# Designing a nanobody against a WIYLD domain-containing protein

A tyrosine in a short loop between helices is the landmark of this site on a WIYLD domain-containing protein from the Andropogoneae grasses. The binder is a 123-residue nanobody (VHH).

Target sequence: MPARRPRKGNRRIDAAIDHFGAMGYAARDIRAVVADLLKVYGGPGPDVWRVLEEGSYELVQNRIFEIEEEEKQKQDQQLLLEYHQQQDGQQVEDEPPQVG

Starting nanobody: QVQLQESGGGLVQAGGSLRLSCAASGRTSSLYAMGWFRQAPGKEREFVTAIFLDDGTTNYADSVKGRFTISRDNAKNTAYLQMNSLKPEDTAVYYCAGKATFGRVYSLRYDYWGQGTQVTVSS

All structures and binding effects described here are computed, not measured. Residues are numbered sequentially along each chain, without an antibody numbering scheme.

The tyrosine is the target's Y25, in a loop with G24 and A26. Flanking helices supply M23, R28 and D29, while another presents I64, I67 and E68. Replaced residues always belong to the binder, and their contact partners to the target. Each variant is made from and compared with the baseline, the best design up to that point.

## D55Y and R104P

D55 in CDR2 only grazes the target's A27, while R104 in CDR3 lies against M23 and Y25. With both replaced, predicted affinity falls sharply and no reliable pose emerges. Proline may distort CDR3, but its effect cannot be separated from the tyrosine's.

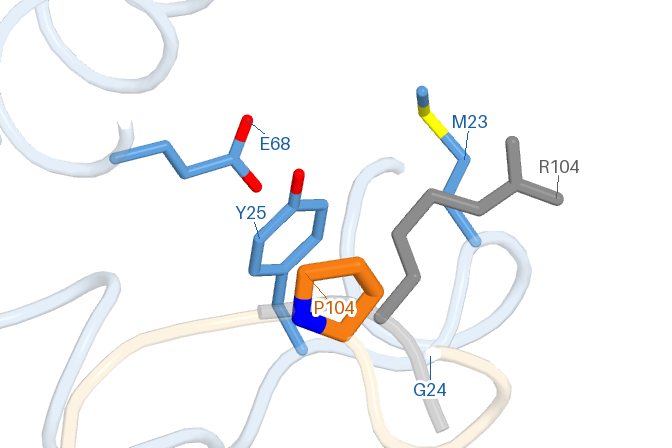
R104P, with the old side chain in gray, the new one in orange, and target residues M23, G24, Y25 and E68 in blue. Only one of the repeated predictions is pictured each time, with dashes for its possible hydrogen bonds; the text follows the consensus of the predictions, so the two can differ.

## R104T and Y106S

R104 rests on the target's M23 and Y25; Y106 covers M23 and G24 and hydrogen-bonds to the A22 backbone. Predicted affinity holds about level, so the baseline stays. T104 hydrogen-bonds to the M23 backbone, touches G24 and Y25, and bonds to E68 through its own backbone. S106 hardly reaches M23, so a gain at one position may offset a loss at the other.

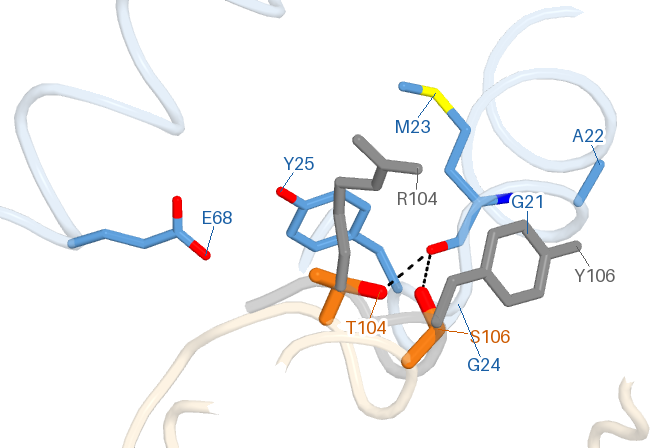
R104T and Y106S beside target residues A22, M23, G24, Y25 and E68.

## D54Y and F102Q

D54 forms a salt bridge with the target's R28, and F102 nestles among Y25, D29, I64, I67 and E68. Predicted affinity falls for this variant, and its pose is uncertain. Losing either the charge pair or the hydrophobic ring could be responsible.

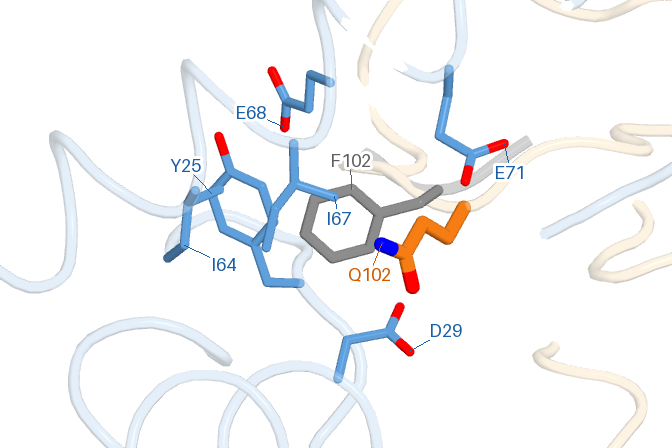
F102Q among target residues Y25, D29, I64, I67 and E68.

## F52W and D55P

F52 in CDR2 leans on the target's Y25 and A26, and D55 brushes A27. The result is a steep fall in predicted affinity. Without a dependable pose, any cause is conjecture: the larger ring may fit poorly, or proline may bend the loop unfavorably.

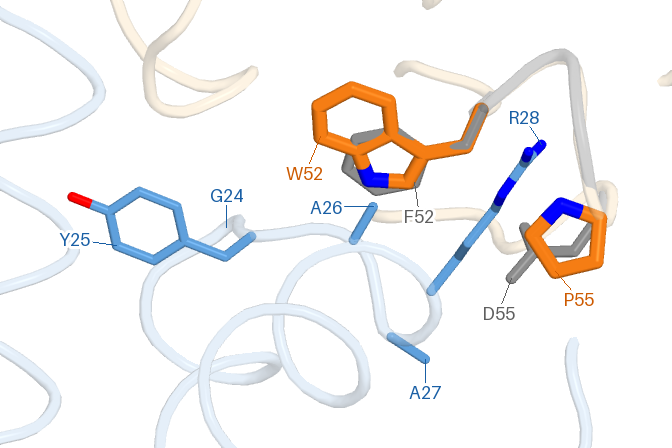
F52W and D55P laid onto the earlier design's pose, near target residues Y25, A26 and A27.

## R104N

R104, against the target's M23 and Y25, is now replaced alone. Predicted affinity rises, and this variant becomes the baseline. N104 keeps the Y25 contact and adds a hydrogen bond to the M23 backbone, although the binder's F52 leaves Y25. A short polar side chain seems better placed than a long arginine to meet this exposed backbone.

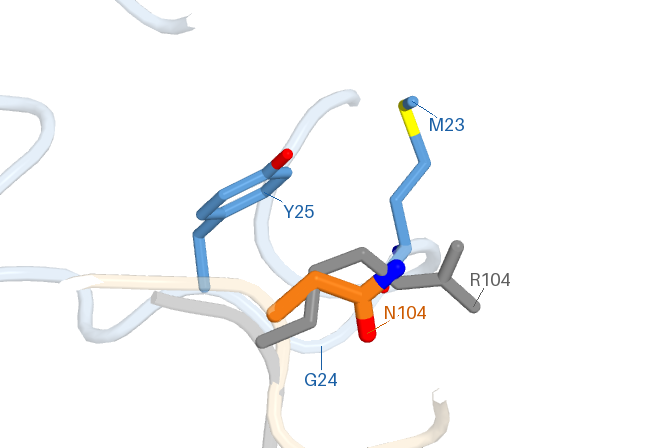
R104N next to target residues M23, G24 and Y25.

## F102W and N104Y

F102 sits between the target's Y25 and the I64–E68 stretch, while N104 bonds to the M23 backbone and touches Y25. Enlarging both makes predicted affinity fall a long way. The binder cannot be placed with confidence; bulkier rings so close together may overcrowd the site.

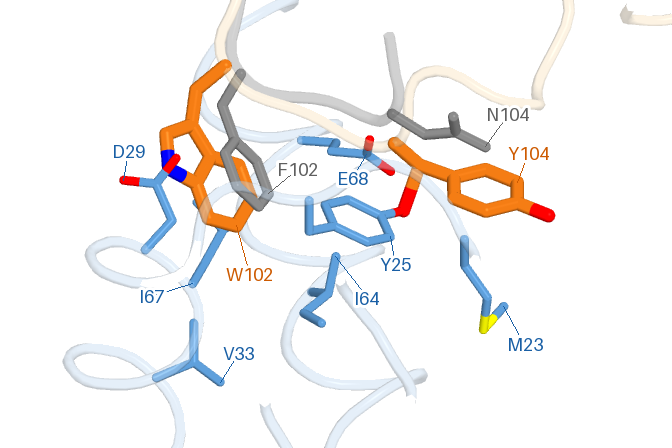
F102W and N104Y with target residues M23, Y25, I64, I67 and E68.

## F52W

In the current baseline, F52 contacts the target's A26. With tryptophan there, predicted affinity falls sharply. W52 reaches both Y25 and A26, but the binder's N104 loses its bond to the M23 backbone, and its T101 leaves E71 and Q75. The larger ring may seat the binder in a way that asparagine at 104 cannot accommodate.

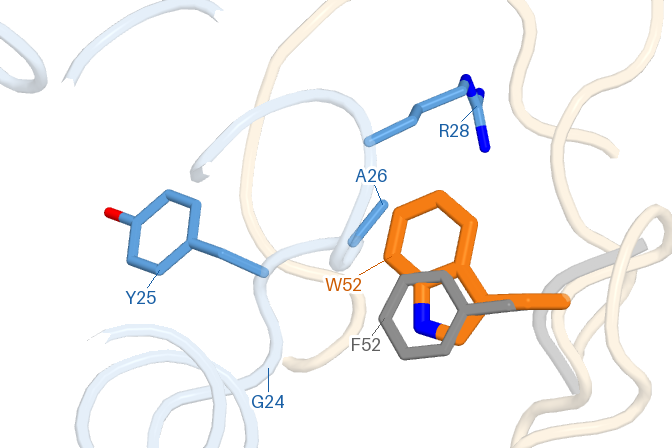
F52W near target residues G24, Y25 and A26, with the old binder laid onto the new pose.

## F52L and Y106W

F52 touches the target's A26, and Y106 lies over M23 and G24. A large fall in predicted affinity follows. W106 covers the same residues, but L52 only skims G24 through A26, the pose shifts, and the binder's D54 loses its salt bridge to R28. Leucine may give too little support, or tryptophan at 106 may displace the binder.

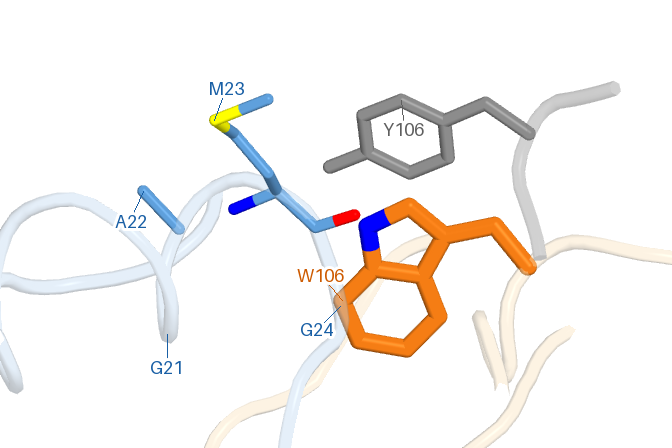
Y106W beside target residues G21, A22, M23 and G24.

## D55Y and Y106F

D55 has no lasting target contact, while Y106 rests on M23 and G24. Here predicted affinity falls. F106 keeps those contacts, and Y55 gains A26, R28 and D29, with a hydrogen bond to D29. The contacts do not explain the loss, and added contacts evidently need not improve a design.

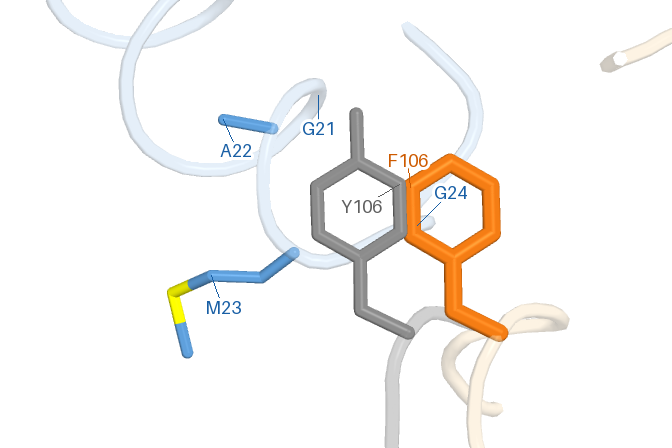
Y106F over target residues M23 and G24, near G21 and A22.

## Y32A

Y32 in CDR1 hydrogen-bonds to the target's D29. When it is trimmed to alanine, predicted affinity falls. A32 touches R28, but the D29 bond is gone, as are the binder's D54 salt bridge and T101 contacts. The tyrosine may help position this edge of the interface.

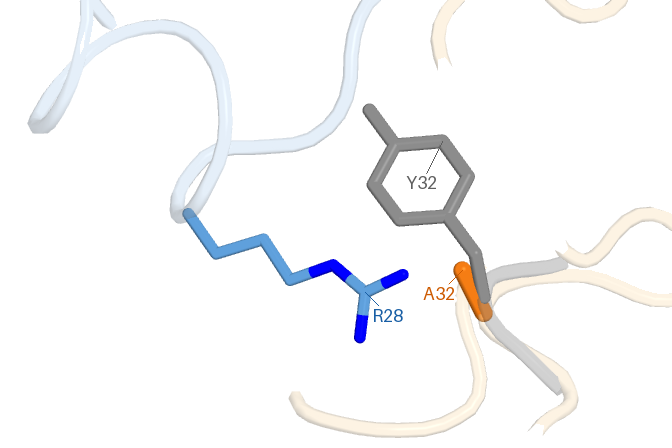
Y32A near the target's R28, with the old binder laid onto the new pose.

## R27Y and D55W

The binder's R27 forms a salt bridge with the target's E82, outside the main site; D55 has no steady partner. Predicted affinity falls heavily, and no trustworthy pose is found. The lost charge pair or the added bulk in CDR2 could be the cause.

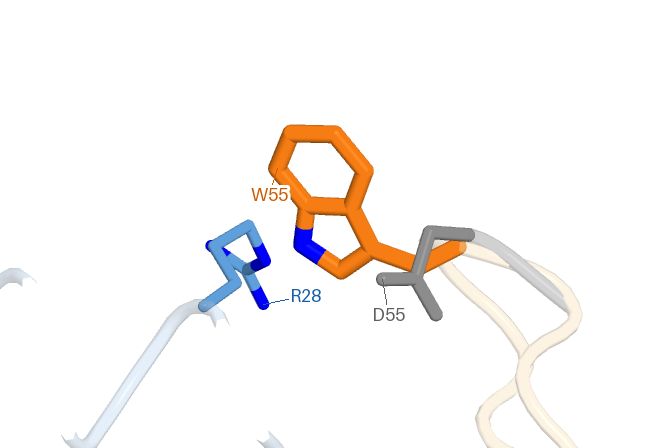
D55W near the target's R28, with the variant laid onto the earlier design's pose.

## F52W and N104T

F52 contacts the target's A26, and N104 touches Y25 and bonds to the M23 backbone. Together these replacements make predicted affinity rise, and both enter the baseline.

W52 spans Y25 and A26. T104 keeps the M23 bond, lies against G24 and Y25, and adds a bond from its backbone to E68. Elsewhere, the binder's N59 bonds to the G21 backbone and F102 reaches V33, while Y32 loses its D29 bond and T101 leaves E71 and Q75.

This variant differs from F52W alone only at 104, so threonine is what makes the tryptophan workable. Its compact shape may preserve the M23 bond where asparagine loses it.

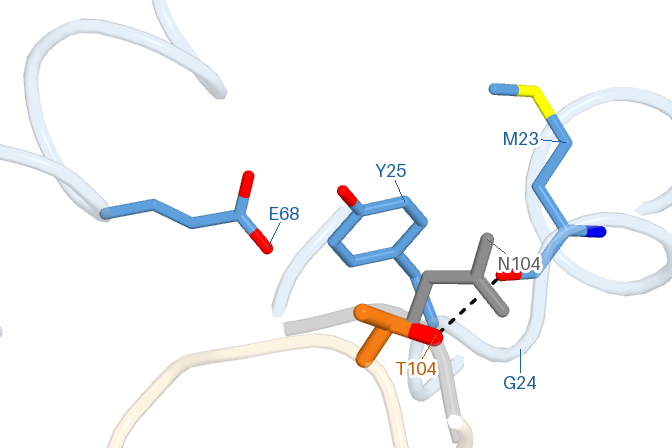
N104T with target residues M23, G24, Y25 and E68.

## F102E and T104D

F102 contacts the target's D29, V33, I64, I67 and E68, and T104 hydrogen-bonds to the M23 backbone and E68. Predicted affinity falls drastically, with no reliable pose. Acidic side chains are probably repelled by D29 and E68, and they cannot donate a hydrogen bond to a backbone carbonyl.

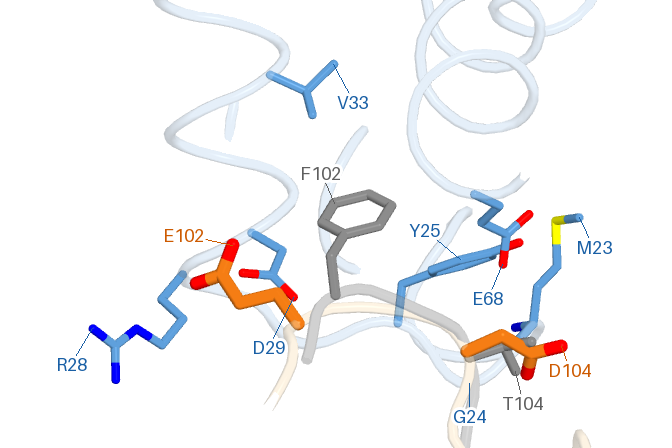
F102E and T104D laid onto the earlier design's pose, near target residues M23, D29, V33 and E68.

## F102Y and R109E

F102 occupies the patch around the target's V33, I64 and I67, while R109 lightly touches E68 and K72. The fall in predicted affinity is large. The binder adopts a different pose in which neither new residue holds a target contact. A hydroxyl may be unwelcome in the hydrophobic patch, or E109 may be repelled by the acidic helix.

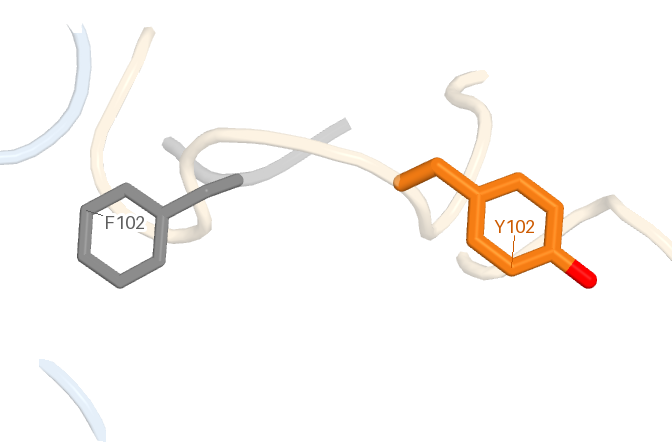
F102Y, with the old binder laid onto the new pose and no target residue close enough to be drawn.

## F102N and D111R

F102 lies against the target's V33, I64 and I67, between D29 and E68; D111 just reaches Q75. This pair sends predicted affinity falling steeply and leaves the pose unresolved. Asparagine probably cannot replace the ring's nonpolar surface, though the charge reversal at 111 may contribute.

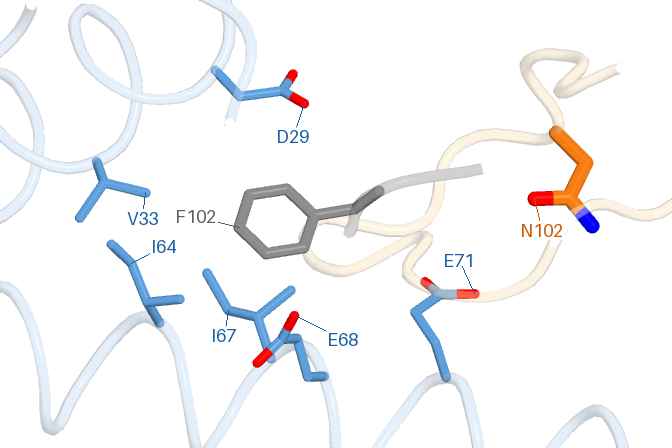
F102N laid onto the earlier design's pose, among target residues D29, V33, I64, I67 and E68.

## R109I

R109 makes only glancing contact with the target's E68 and K72. Predicted affinity falls with isoleucine, which merely brushes Q75. Arginine may offer longer-range attraction to this glutamate-rich helix even without a steady salt bridge.

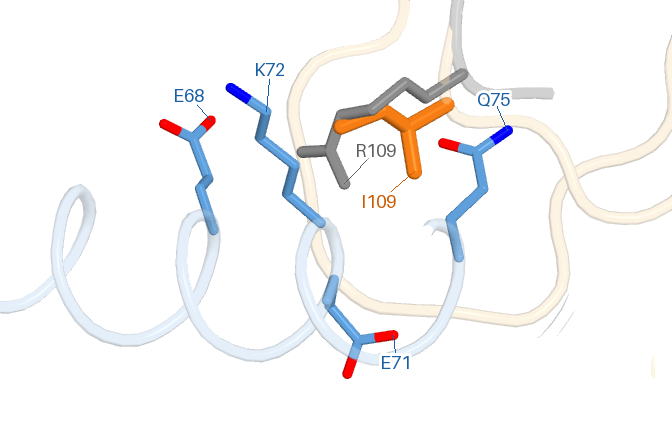
R109I facing target residues E68, E71, K72 and Q75.

## N59Y and D111N

N59 hydrogen-bonds to the backbone of the target's G21, and D111 grazes Q75. Predicted affinity rises, making this the baseline. Y59 keeps the bond and lays its ring against G21 and G24, the binder's F102 regains Y25, and N111 still only grazes Q75. Glycines leave room for a flat ring to approach the backbone, which may explain the gain. Removing a negative charge near the acidic helix could also help.

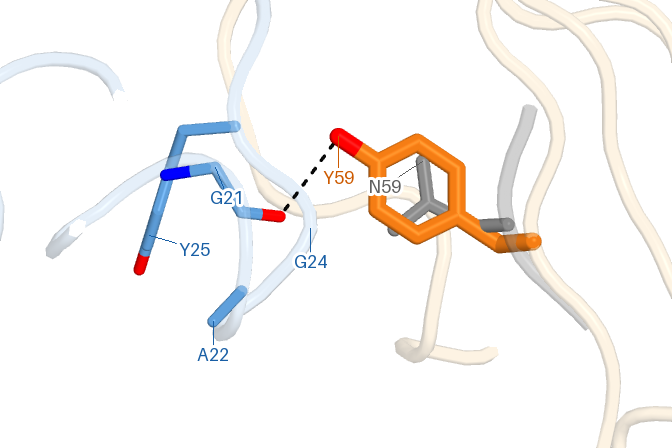
N59Y beside target residues G21, A22, G24 and Y25.

## Y59G and T104S

Y59 covers the target's G21 and G24 and bonds to the G21 backbone; T104 touches G24 and Y25 and bonds to the M23 backbone. With both shortened, predicted affinity falls. S104 retains threonine's contacts, whereas G59 makes none that last, and the binder's F102 loses V33. The missing ring is the likelier cause, although neither replacement is tested alone.

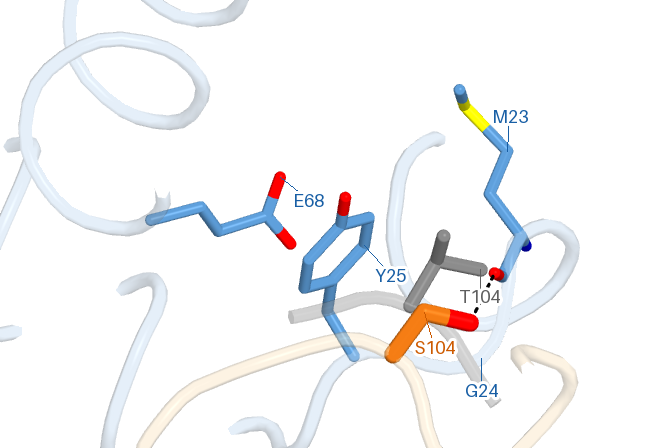
T104S with target residues M23, G24, Y25 and E68.

## D54I

D54 pairs with the target's R28 in a salt bridge. The replacement brings a fall in predicted affinity. I54 scarcely meets R28, suggesting that a nonpolar side chain cannot stand in for the complementary charge.

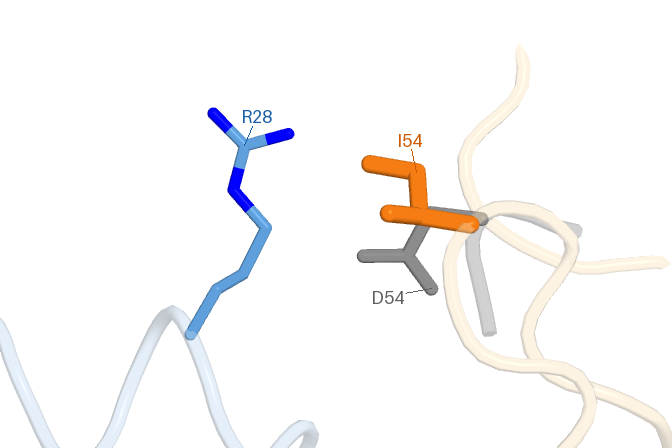
D54I beside the target's R28.

## The final design

The best design is the N59Y and D111N variant, which differs from the start by F52W, N59Y, R104T and D111N. Its predicted affinity is far higher than the starting nanobody's, and its interface is modelled with confidence.

Final sequence: QVQLQESGGGLVQAGGSLRLSCAASGRTSSLYAMGWFRQAPGKEREFVTAIWLDDGTTYYADSVKGRFTISRDNAKNTAYLQMNSLKPEDTAVYYCAGKATFGTVYSLRYNYWGQGTQVTVSS

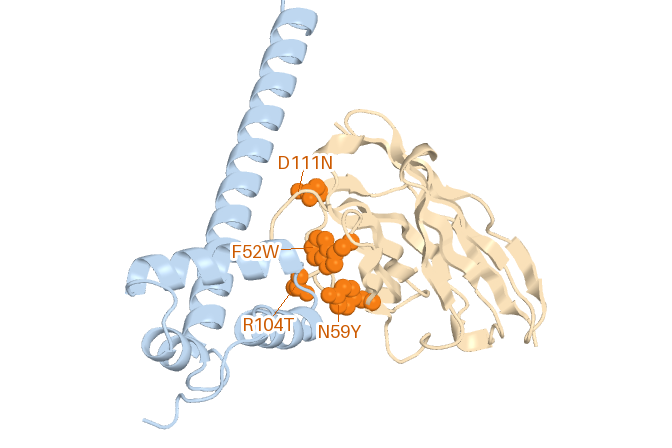
The whole final complex, with the target in pale blue, the binder in pale orange, and side chains that differ from the start as orange spheres.

## What this target wants from a binder

The predictions favor phenylalanine at binder position 102, set against the target's Y25, V33, I64 and I67 and flanked by D29 and E68. Every variant replacing it fares worse, although each also carries another replacement.

Along the target's G21–A26 stretch, they favor backbone hydrogen bonds and flat rings. Binder position 104 suits a small, neutral polar side chain that bonds to the M23 backbone, and V105 pairs backbone to backbone with G24. The binder's Y59 and Y106 cover the surface around the glycines. Its W52 fits over Y25 and A26, but is favored only alongside T104.

At the edges, the predictions favor keeping the binder's D54 opposite the target's R28, Y32 near R28 and D29, and R109 facing the acidic helix. They argue against acidic residues in the 102–104 segment, nonpolar replacements for D54 or R109, and, on evidence from paired replacements only, proline or large rings at 55 and 104.